Researcher: The target is an alkylhydroperoxidase-like protein of the AhpD family, from Thermodesulfobacteriota.

Target sequence: MAEKQIEIHKQIGENWGTYMKLMPEVGDLYDQFHGEVYKDGTVKAKEKRLMAIVGALVSGCRACMLYQTKEALNLGATVDEILETCAVAISLGGTMAAGEATHIMGFLKELGKID

Starting minibinder sequence: GLSKEELDENATVMADMASTQGEPYAERARELLREGSPEARARAERVKERGLHVVNSHLNEAEEMARKHGLDSREVREAIERARRMRRELEALR

Predicted complex (target, then binder):
């Protein structure tokens, strides 16, 4: 069976939920912080999510790159915007970021955004 | 690209994540509401808002996939309905 990014996204979300249940005060604070960081501000929410994709790719955070891609799509990011964002990450993280970007390609295929 | 059947499976997974990942927020919010202090009620409202975001983030994506690709299996329809029920449950917490 081929690795599916949507299943990885699912497992990560479930296990993060377990952590938050075991550590509810930390979870409450984390969620509040996350909400504050990613709301519309001088930089709009969509652009913040695109910035976060770059950070995820250069740091190798699989959880981050899948989650942030979905958040960007929810905010109306186009496939072209996501592809350009990947290119920015590759310019900074080189071949390693390019390899990580293939996970975003798999996720976009799984969501039916590209063939 | 993926078949309609494969996309239907993926949309079902996405919708089910709305339900399964929303439930802990409903549970936490109910716990805080039982404490009843003004501070706990304020925290419950923030937890509810976050839970609604999590539900909508996954439900909206599943609904968009279903709309765009004509996905209409019993499985995807039931998963979307469960997710909508979770959203209503969160919205009703007081």

Modeller: All structures and binding changes here are computational predictions, not observations.

Researcher: After R43L, in the binder's second helix, does it bind the target more or less avidly?

Modeller: Apparently neither; predicted binding looks unchanged. Arg43 forms salt bridges with the target's Glu25 and Asp28, whereas leucine only rests against Asp28. The binder's Arg28 also loses its bridge to Glu25, so these charge pairs seem dispensable. We keep the starting design.

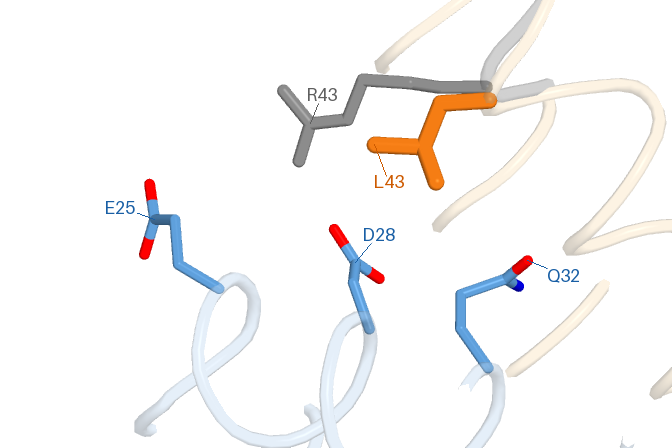
R43L near the target's Glu25, Asp28 and Gln32, with the old side chain gray, the new one orange and target residues blue. In every panel, a dashed line is a polar contact in that particular model; the description keeps to bonds found in a majority of the models.

Researcher: Would H53A with H69F, both in the second helix, make it bind any differently?

Modeller: No, essentially no differently in the prediction. Alanine gives up His53's hydrogen bond to the target's Glu71. Phe69 stays against the target's Gly112 but cannot make histidine's hydrogen bond to its backbone. Both mutations could be neutral, or they could cancel. Neither is kept.

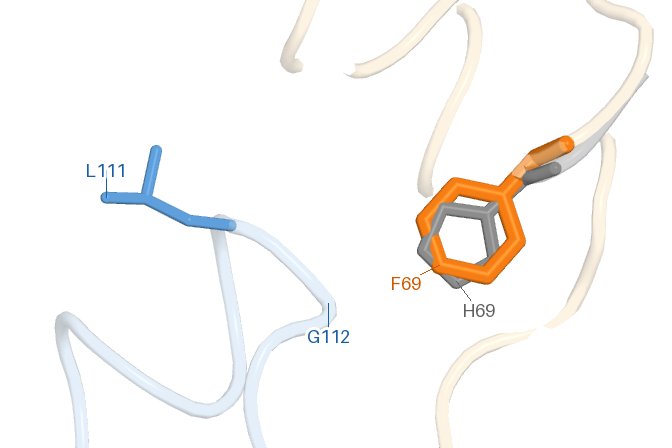
H69F beside the target's Leu111 and Gly112.

Researcher: Does T20S with Q21H, in the first helix, reduce affinity?

Modeller: No, it raises predicted affinity. Thr20 has no steady contact, while serine hydrogen-bonds to the target's Glu14. Gln21 lies against the target's Gly13; histidine spreads across Lys10, Gly13 and Glu14 and hydrogen-bonds to the Lys10 backbone. Together they probably seat this helix more snugly, and the pair becomes the current lead.

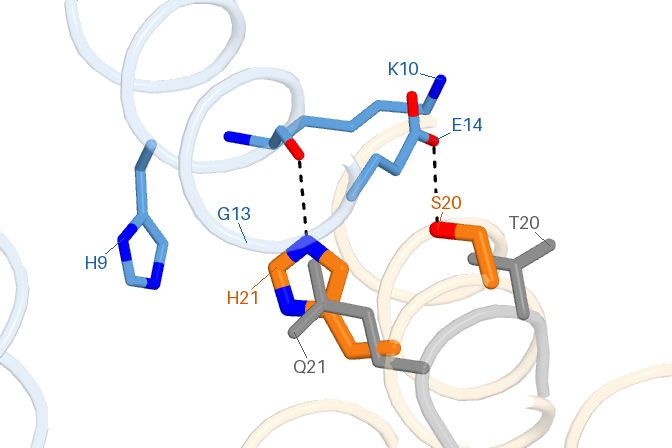
T20S and Q21H with the target's His9, Lys10, Gly13 and Glu14.

Researcher: Does a variant with E9D and M17N, both in the first helix, retain less affinity than the current lead?

Modeller: Yes, it is predicted to retain less. Glu9 only grazes the target's Lys4, and the shorter aspartate has no steady partner. Met17 covers the target's Ile6, His9 and Lys10, but the small, polar asparagine reaches only Lys10. Lost nonpolar contact may matter, though the mutations are not separated.

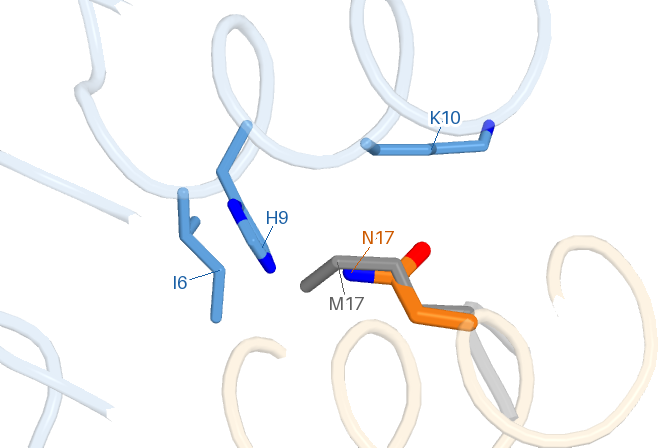
M17N facing the target's Ile6, His9 and Lys10.

Researcher: After G1Q and R50L, is binding more or less avid?

Modeller: Neither, the model suggests. Either residue at the binder's N-terminus just brushes the target's Asp115. In the second helix, Arg50 is only loosely near the target's Asp31, His34 and Tyr67, and leucine settles against Asp31 without evident benefit. The current lead stands.

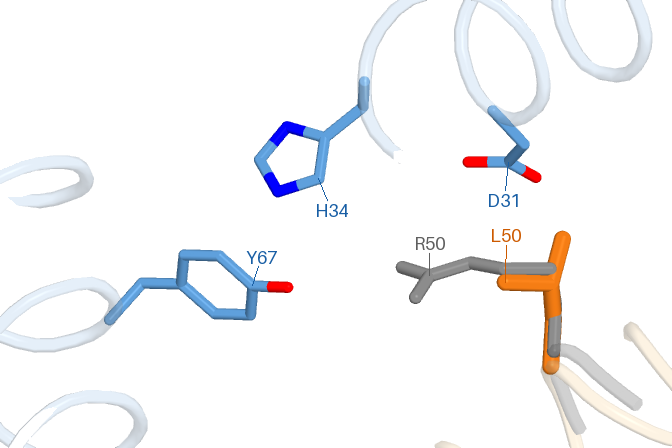
R50L near the target's Asp31, His34 and Tyr67.

Researcher: Would H69F alone bind any differently from the current lead?

Modeller: Yes, more strongly, by prediction. In this background His69 hardly reaches the target's Gly112, while phenylalanine lies against it. Glycine leaves its backbone exposed, which plausibly suits a flat ring. The binder's Arg50 also engages the target's Asp31. The earlier neutral result might reflect either H53A or the different background. H69F joins the current lead.

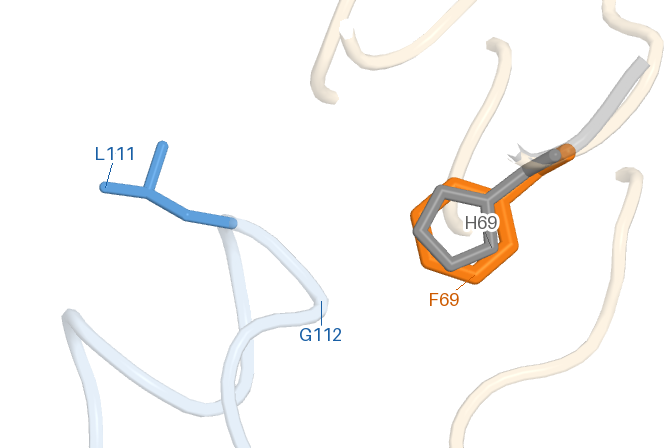
H69F with the target's Leu111 and Gly112.

Researcher: Does E9L with R50A reduce affinity?

Modeller: Yes, it reduces computed affinity. Leu9, like glutamate, only skims the target's Lys4. Arg50 now has a salt bridge to the target's Asp31 and a hydrogen bond to Tyr67; alanine still touches Asp31 but can make neither bond. That may explain the drop, although the binder's Ser20 also lets go of the target's Glu14.

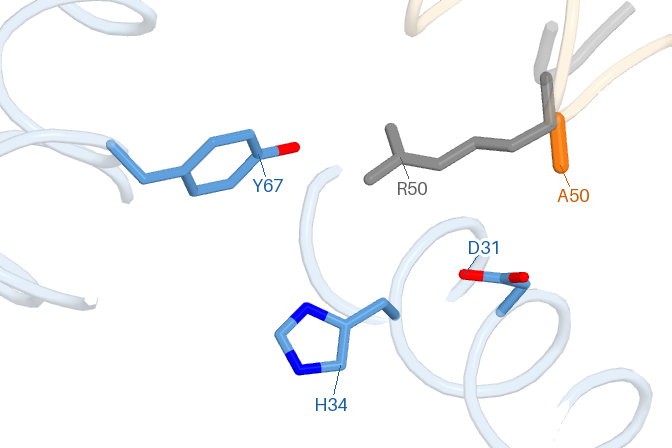
R50A near the target's Asp31, His34 and Tyr67.

Researcher: Does the M17I and S20R variant retain less affinity than the current lead?

Modeller: No, it is expected to retain about the same. Isoleucine keeps Met17's contact with the target's Lys10 but not His9. Arg20 replaces serine's hydrogen bond to the target's Glu14 with a salt bridge, perhaps an even trade on a surface open to water. Neither is carried forward.

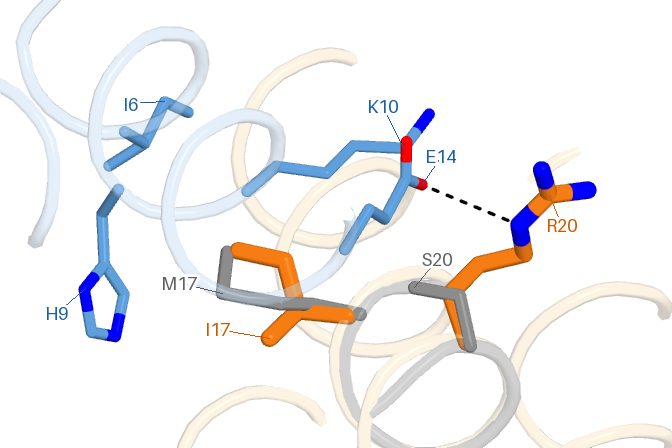
M17I and S20R with the target's Ile6, His9, Lys10 and Glu14.

Researcher: After Y25M in the first helix and F69L in the second, is binding more or less avid?

Modeller: Far less avid, the prediction says. Tyr25 leans on the target's Met20, while methionine leaves it and only skirts Asp31. Leu69 scarcely meets the target's Leu111 and Gly112, losing phenylalanine's contact. Both replacements are hydrophobic, so ring shape may be what is missing, but I cannot divide the loss between them.

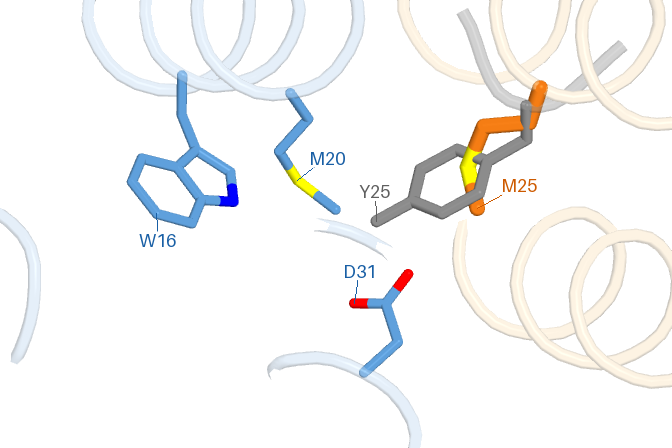
Y25M near the target's Trp16, Met20 and Asp31.

Researcher: Would L7Y, early in the first helix, change binding?

Modeller: No, essentially not in the model. Leu7 hovers near the target's Lys109, Glu110 and Gly112, and the larger tyrosine reaches Gly112. The binder's Glu64 and Lys68 also gain polar contacts with that target loop. These additions do not explain the flat result, and Leu7 stays.

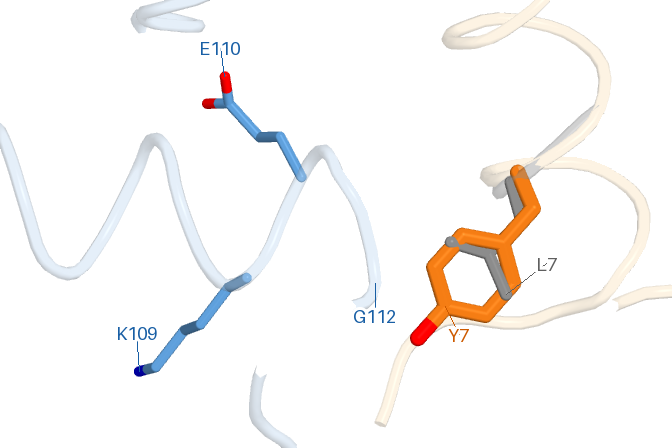
L7Y near the target's Lys109, Glu110 and Gly112.

Researcher: Does Y25E with R50V reduce affinity?

Modeller: Yes, predicted affinity falls. Glutamate loses Tyr25's contact with the target's Met20 and finds no steady replacement, perhaps because the target's Asp31 repels it. Valine touches Asp31 but lacks Arg50's bonds to it and to Tyr67. The binder's Pro24 and Arg28 lose contacts too. Either mutation could be responsible.

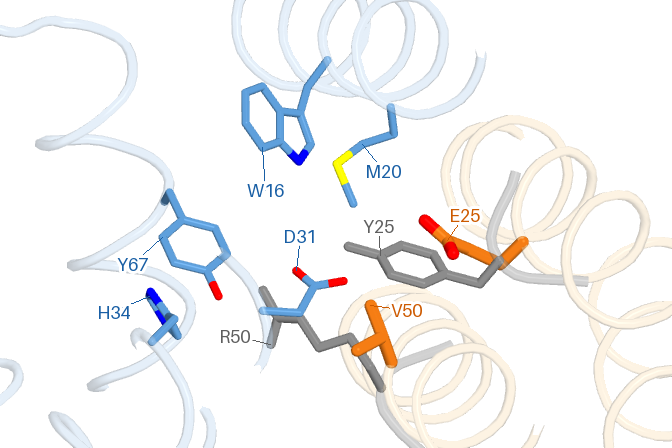
Y25E and R50V with the target's Trp16, Met20, Asp31, His34 and Tyr67.

Researcher: Does the M17I and R50K variant retain less affinity than the current lead?

Modeller: No, it is predicted to hold more. Ile17 again touches the target's Lys10 and gives up His9. Lys50 keeps the contact with the target's Asp31 and the hydrogen bond to Tyr67, though not arginine's salt bridge. The binder's Asn10 and Glu61 gain contact with the target's Ile6 and Leu111, respectively. These shifts do not clearly explain the gain, and neither mutation is tested alone. Both enter the current lead.

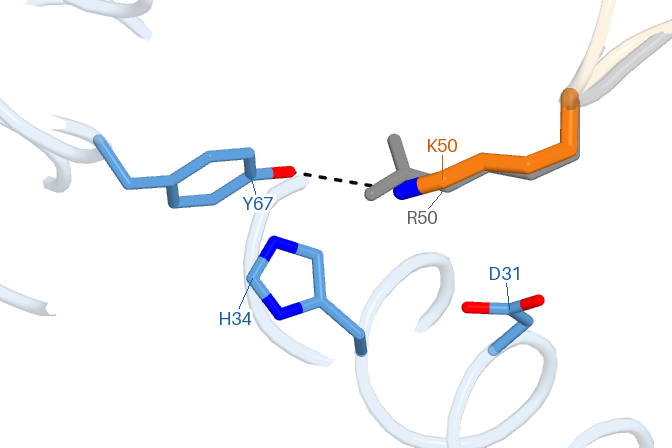
R50K near the target's Asp31, His34 and Tyr67.

Researcher: After E61R, in the second helix, is binding more or less avid?

Modeller: Less avid, the model suggests. Glu61 lies against the target's Leu111 and forms salt bridges with Lys70 and Lys113. Arginine hydrogen-bonds to the target's Asn74 instead and puts a positive charge near Lys113. Replacing attraction with repulsion probably outweighs the new bond, so Glu61 stays.

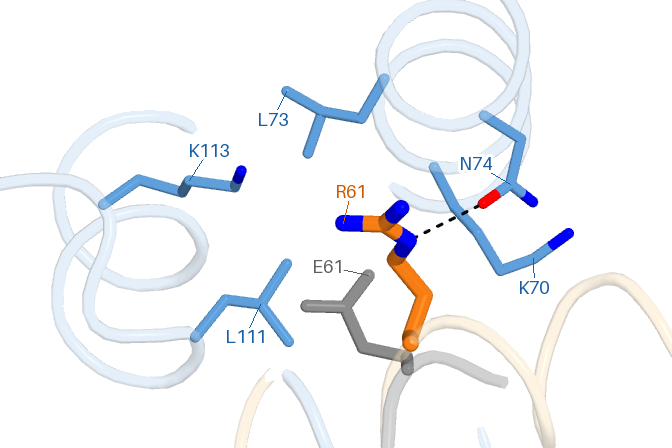
E61R among the target's Lys70, Leu73, Asn74, Leu111 and Lys113.

Researcher: Would E27L, in the first helix, bind any differently from the current lead?

Modeller: No, essentially no differently by prediction. Glu27 forms a salt bridge with the target's Lys21, and leucine has no steady contact. Either that bridge is worth little, or a new one from the binder's Glu64 to the target's Lys113 compensates. The mutation is not kept.

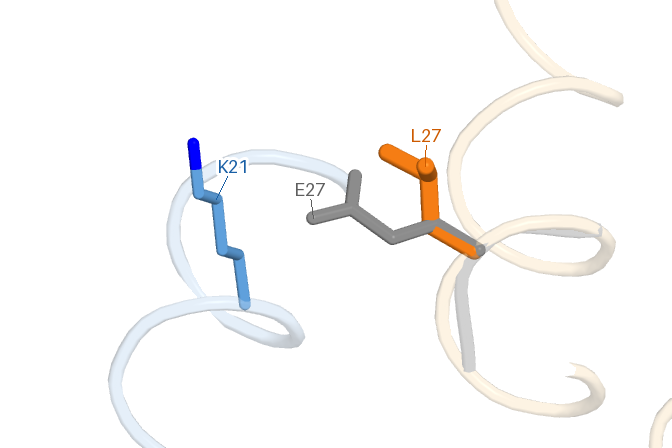
E27L beside the target's Lys21.

Researcher: Does Y25E with E27M reduce affinity?

Modeller: Yes, it reduces modelled affinity. Tyr25 here touches the target's Met20 and hydrogen-bonds to Asp31; glutamate does neither. Methionine drops Glu27's bridge to the target's Lys21, and the binder's Pro24 and Arg28 again lose contacts. Since E27L breaks that bridge without cost, Y25E is the likelier cause.

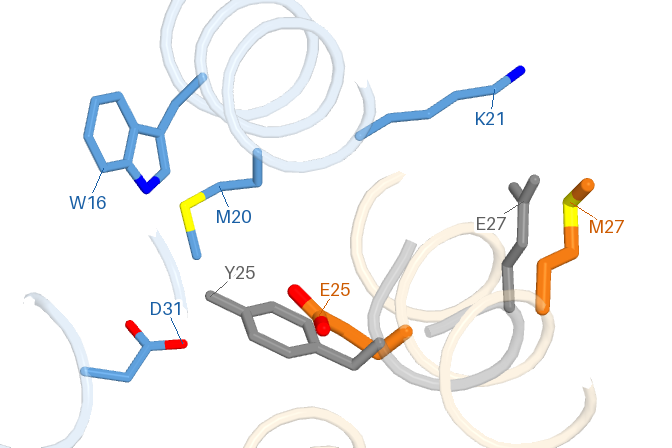
Y25E and E27M with the target's Trp16, Met20, Lys21 and Asp31.

Researcher: Does the I17H and H21K variant retain less affinity than the current lead?

Modeller: Yes, it is expected to retain less. His17 adds the target's His9 to isoleucine's Lys10 contact. Lys21, however, touches only the target's Gly13, losing histidine's contacts with Lys10 and Glu14 and its backbone hydrogen bond. A flexible chain may cover this patch less well than a ring, though a polar residue at 17 could also contribute.

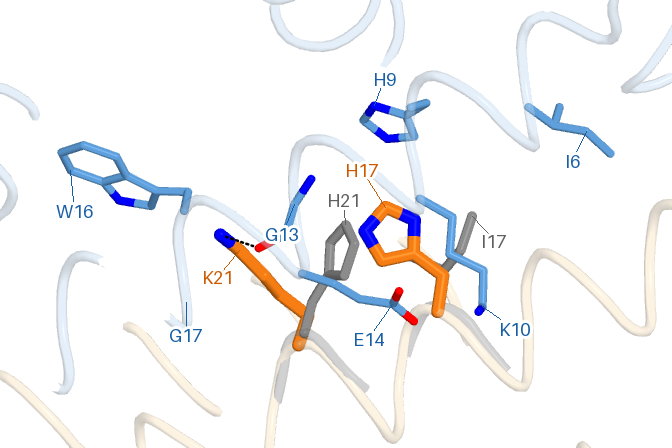
I17H and H21K facing the target's Ile6, His9, Lys10, Gly13 and Glu14.

Researcher: After E64F and K68R, late in the second helix, is binding more or less avid?

Modeller: Apparently neither; computed binding is about level. Before and after, position 64 only brushes the target's Lys113, and position 68 its Gly112. Both seem too peripheral for these changes to matter, and the current lead stands.

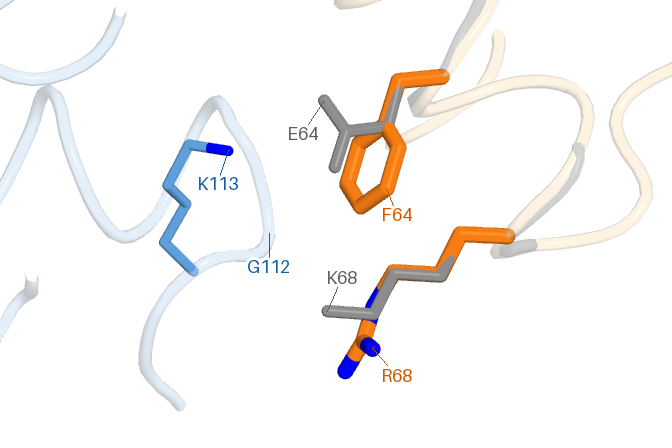
E64F and K68R near the target's Gly112 and Lys113.

Researcher: Would S57P with E61K, both in the second helix, bind any differently?

Modeller: Yes, far more weakly in the prediction. Proline keeps the backbone hydrogen bond to the target's Lys70 but loses Ser57's bond to Asn74, and it may distort the helix. Lys61 hydrogen-bonds to the target's Leu111 backbone, yet forfeits glutamate's salt bridges and sits close to the positive Lys113. That echoes E61R, with proline possibly adding to the damage.

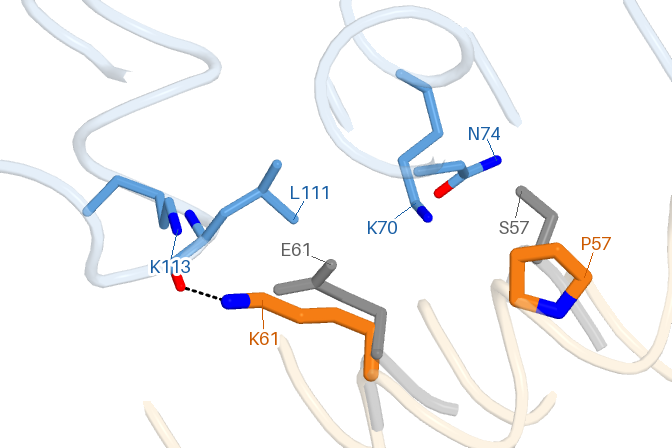
S57P and E61K with the target's Lys70, Asn74, Leu111 and Lys113.

Researcher: Which design comes out best overall?

Modeller: The one carrying M17I, T20S, Q21H, R50K and H69F. It is predicted to bind far better than the starting design, with a confidently modelled interface.

Final sequence: GLSKEELDENATVMADIASSHGEPYAERARELLREGSPEARARAERVKEKGLHVVNSHLNEAEEMARKFGLDSREVREAIERARRMRRELEALR

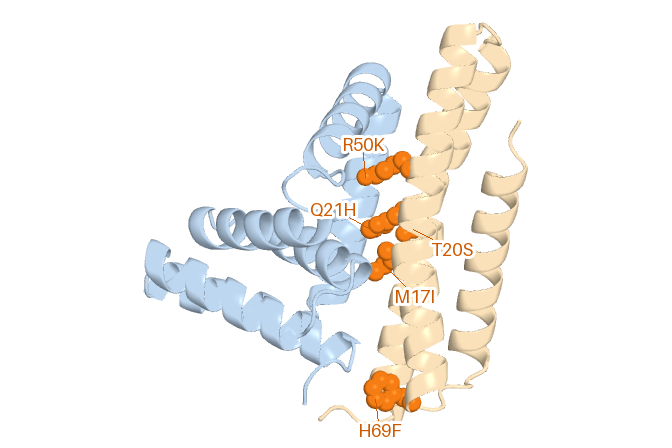
The final complex, with the target pale blue, the binder pale orange and side chains that differ from the start as orange spheres.

Researcher: What does this target want from a binder?

Modeller: Along the binder's first helix, the predictions favor a nonpolar residue at 17 against the target's Lys10, a hydrogen-bond donor at 20 for Glu14, histidine at 21 across Lys10 to Glu14, and tyrosine at 25 for Met20 and Asp31. Along the second, they favor serine at 57 for Asn74, and a long, positive side chain at 50, lysine in the best design, reaching Asp31 and Tyr67. These preferences come from paired mutations, so individual contributions remain uncertain.

The clearest evidence favors glutamate at 61, between the target's Lys70 and Lys113, and phenylalanine at 69 against Gly112. The binder's salt bridges from 27 and 43 look optional, and extra bulk at 7 or 64 brings no predicted gain. The predictions argue against a positive charge at 61 and, less directly, against proline at 57, short nonpolar residues at 50, and giving up the rings at 21, 25 and 69.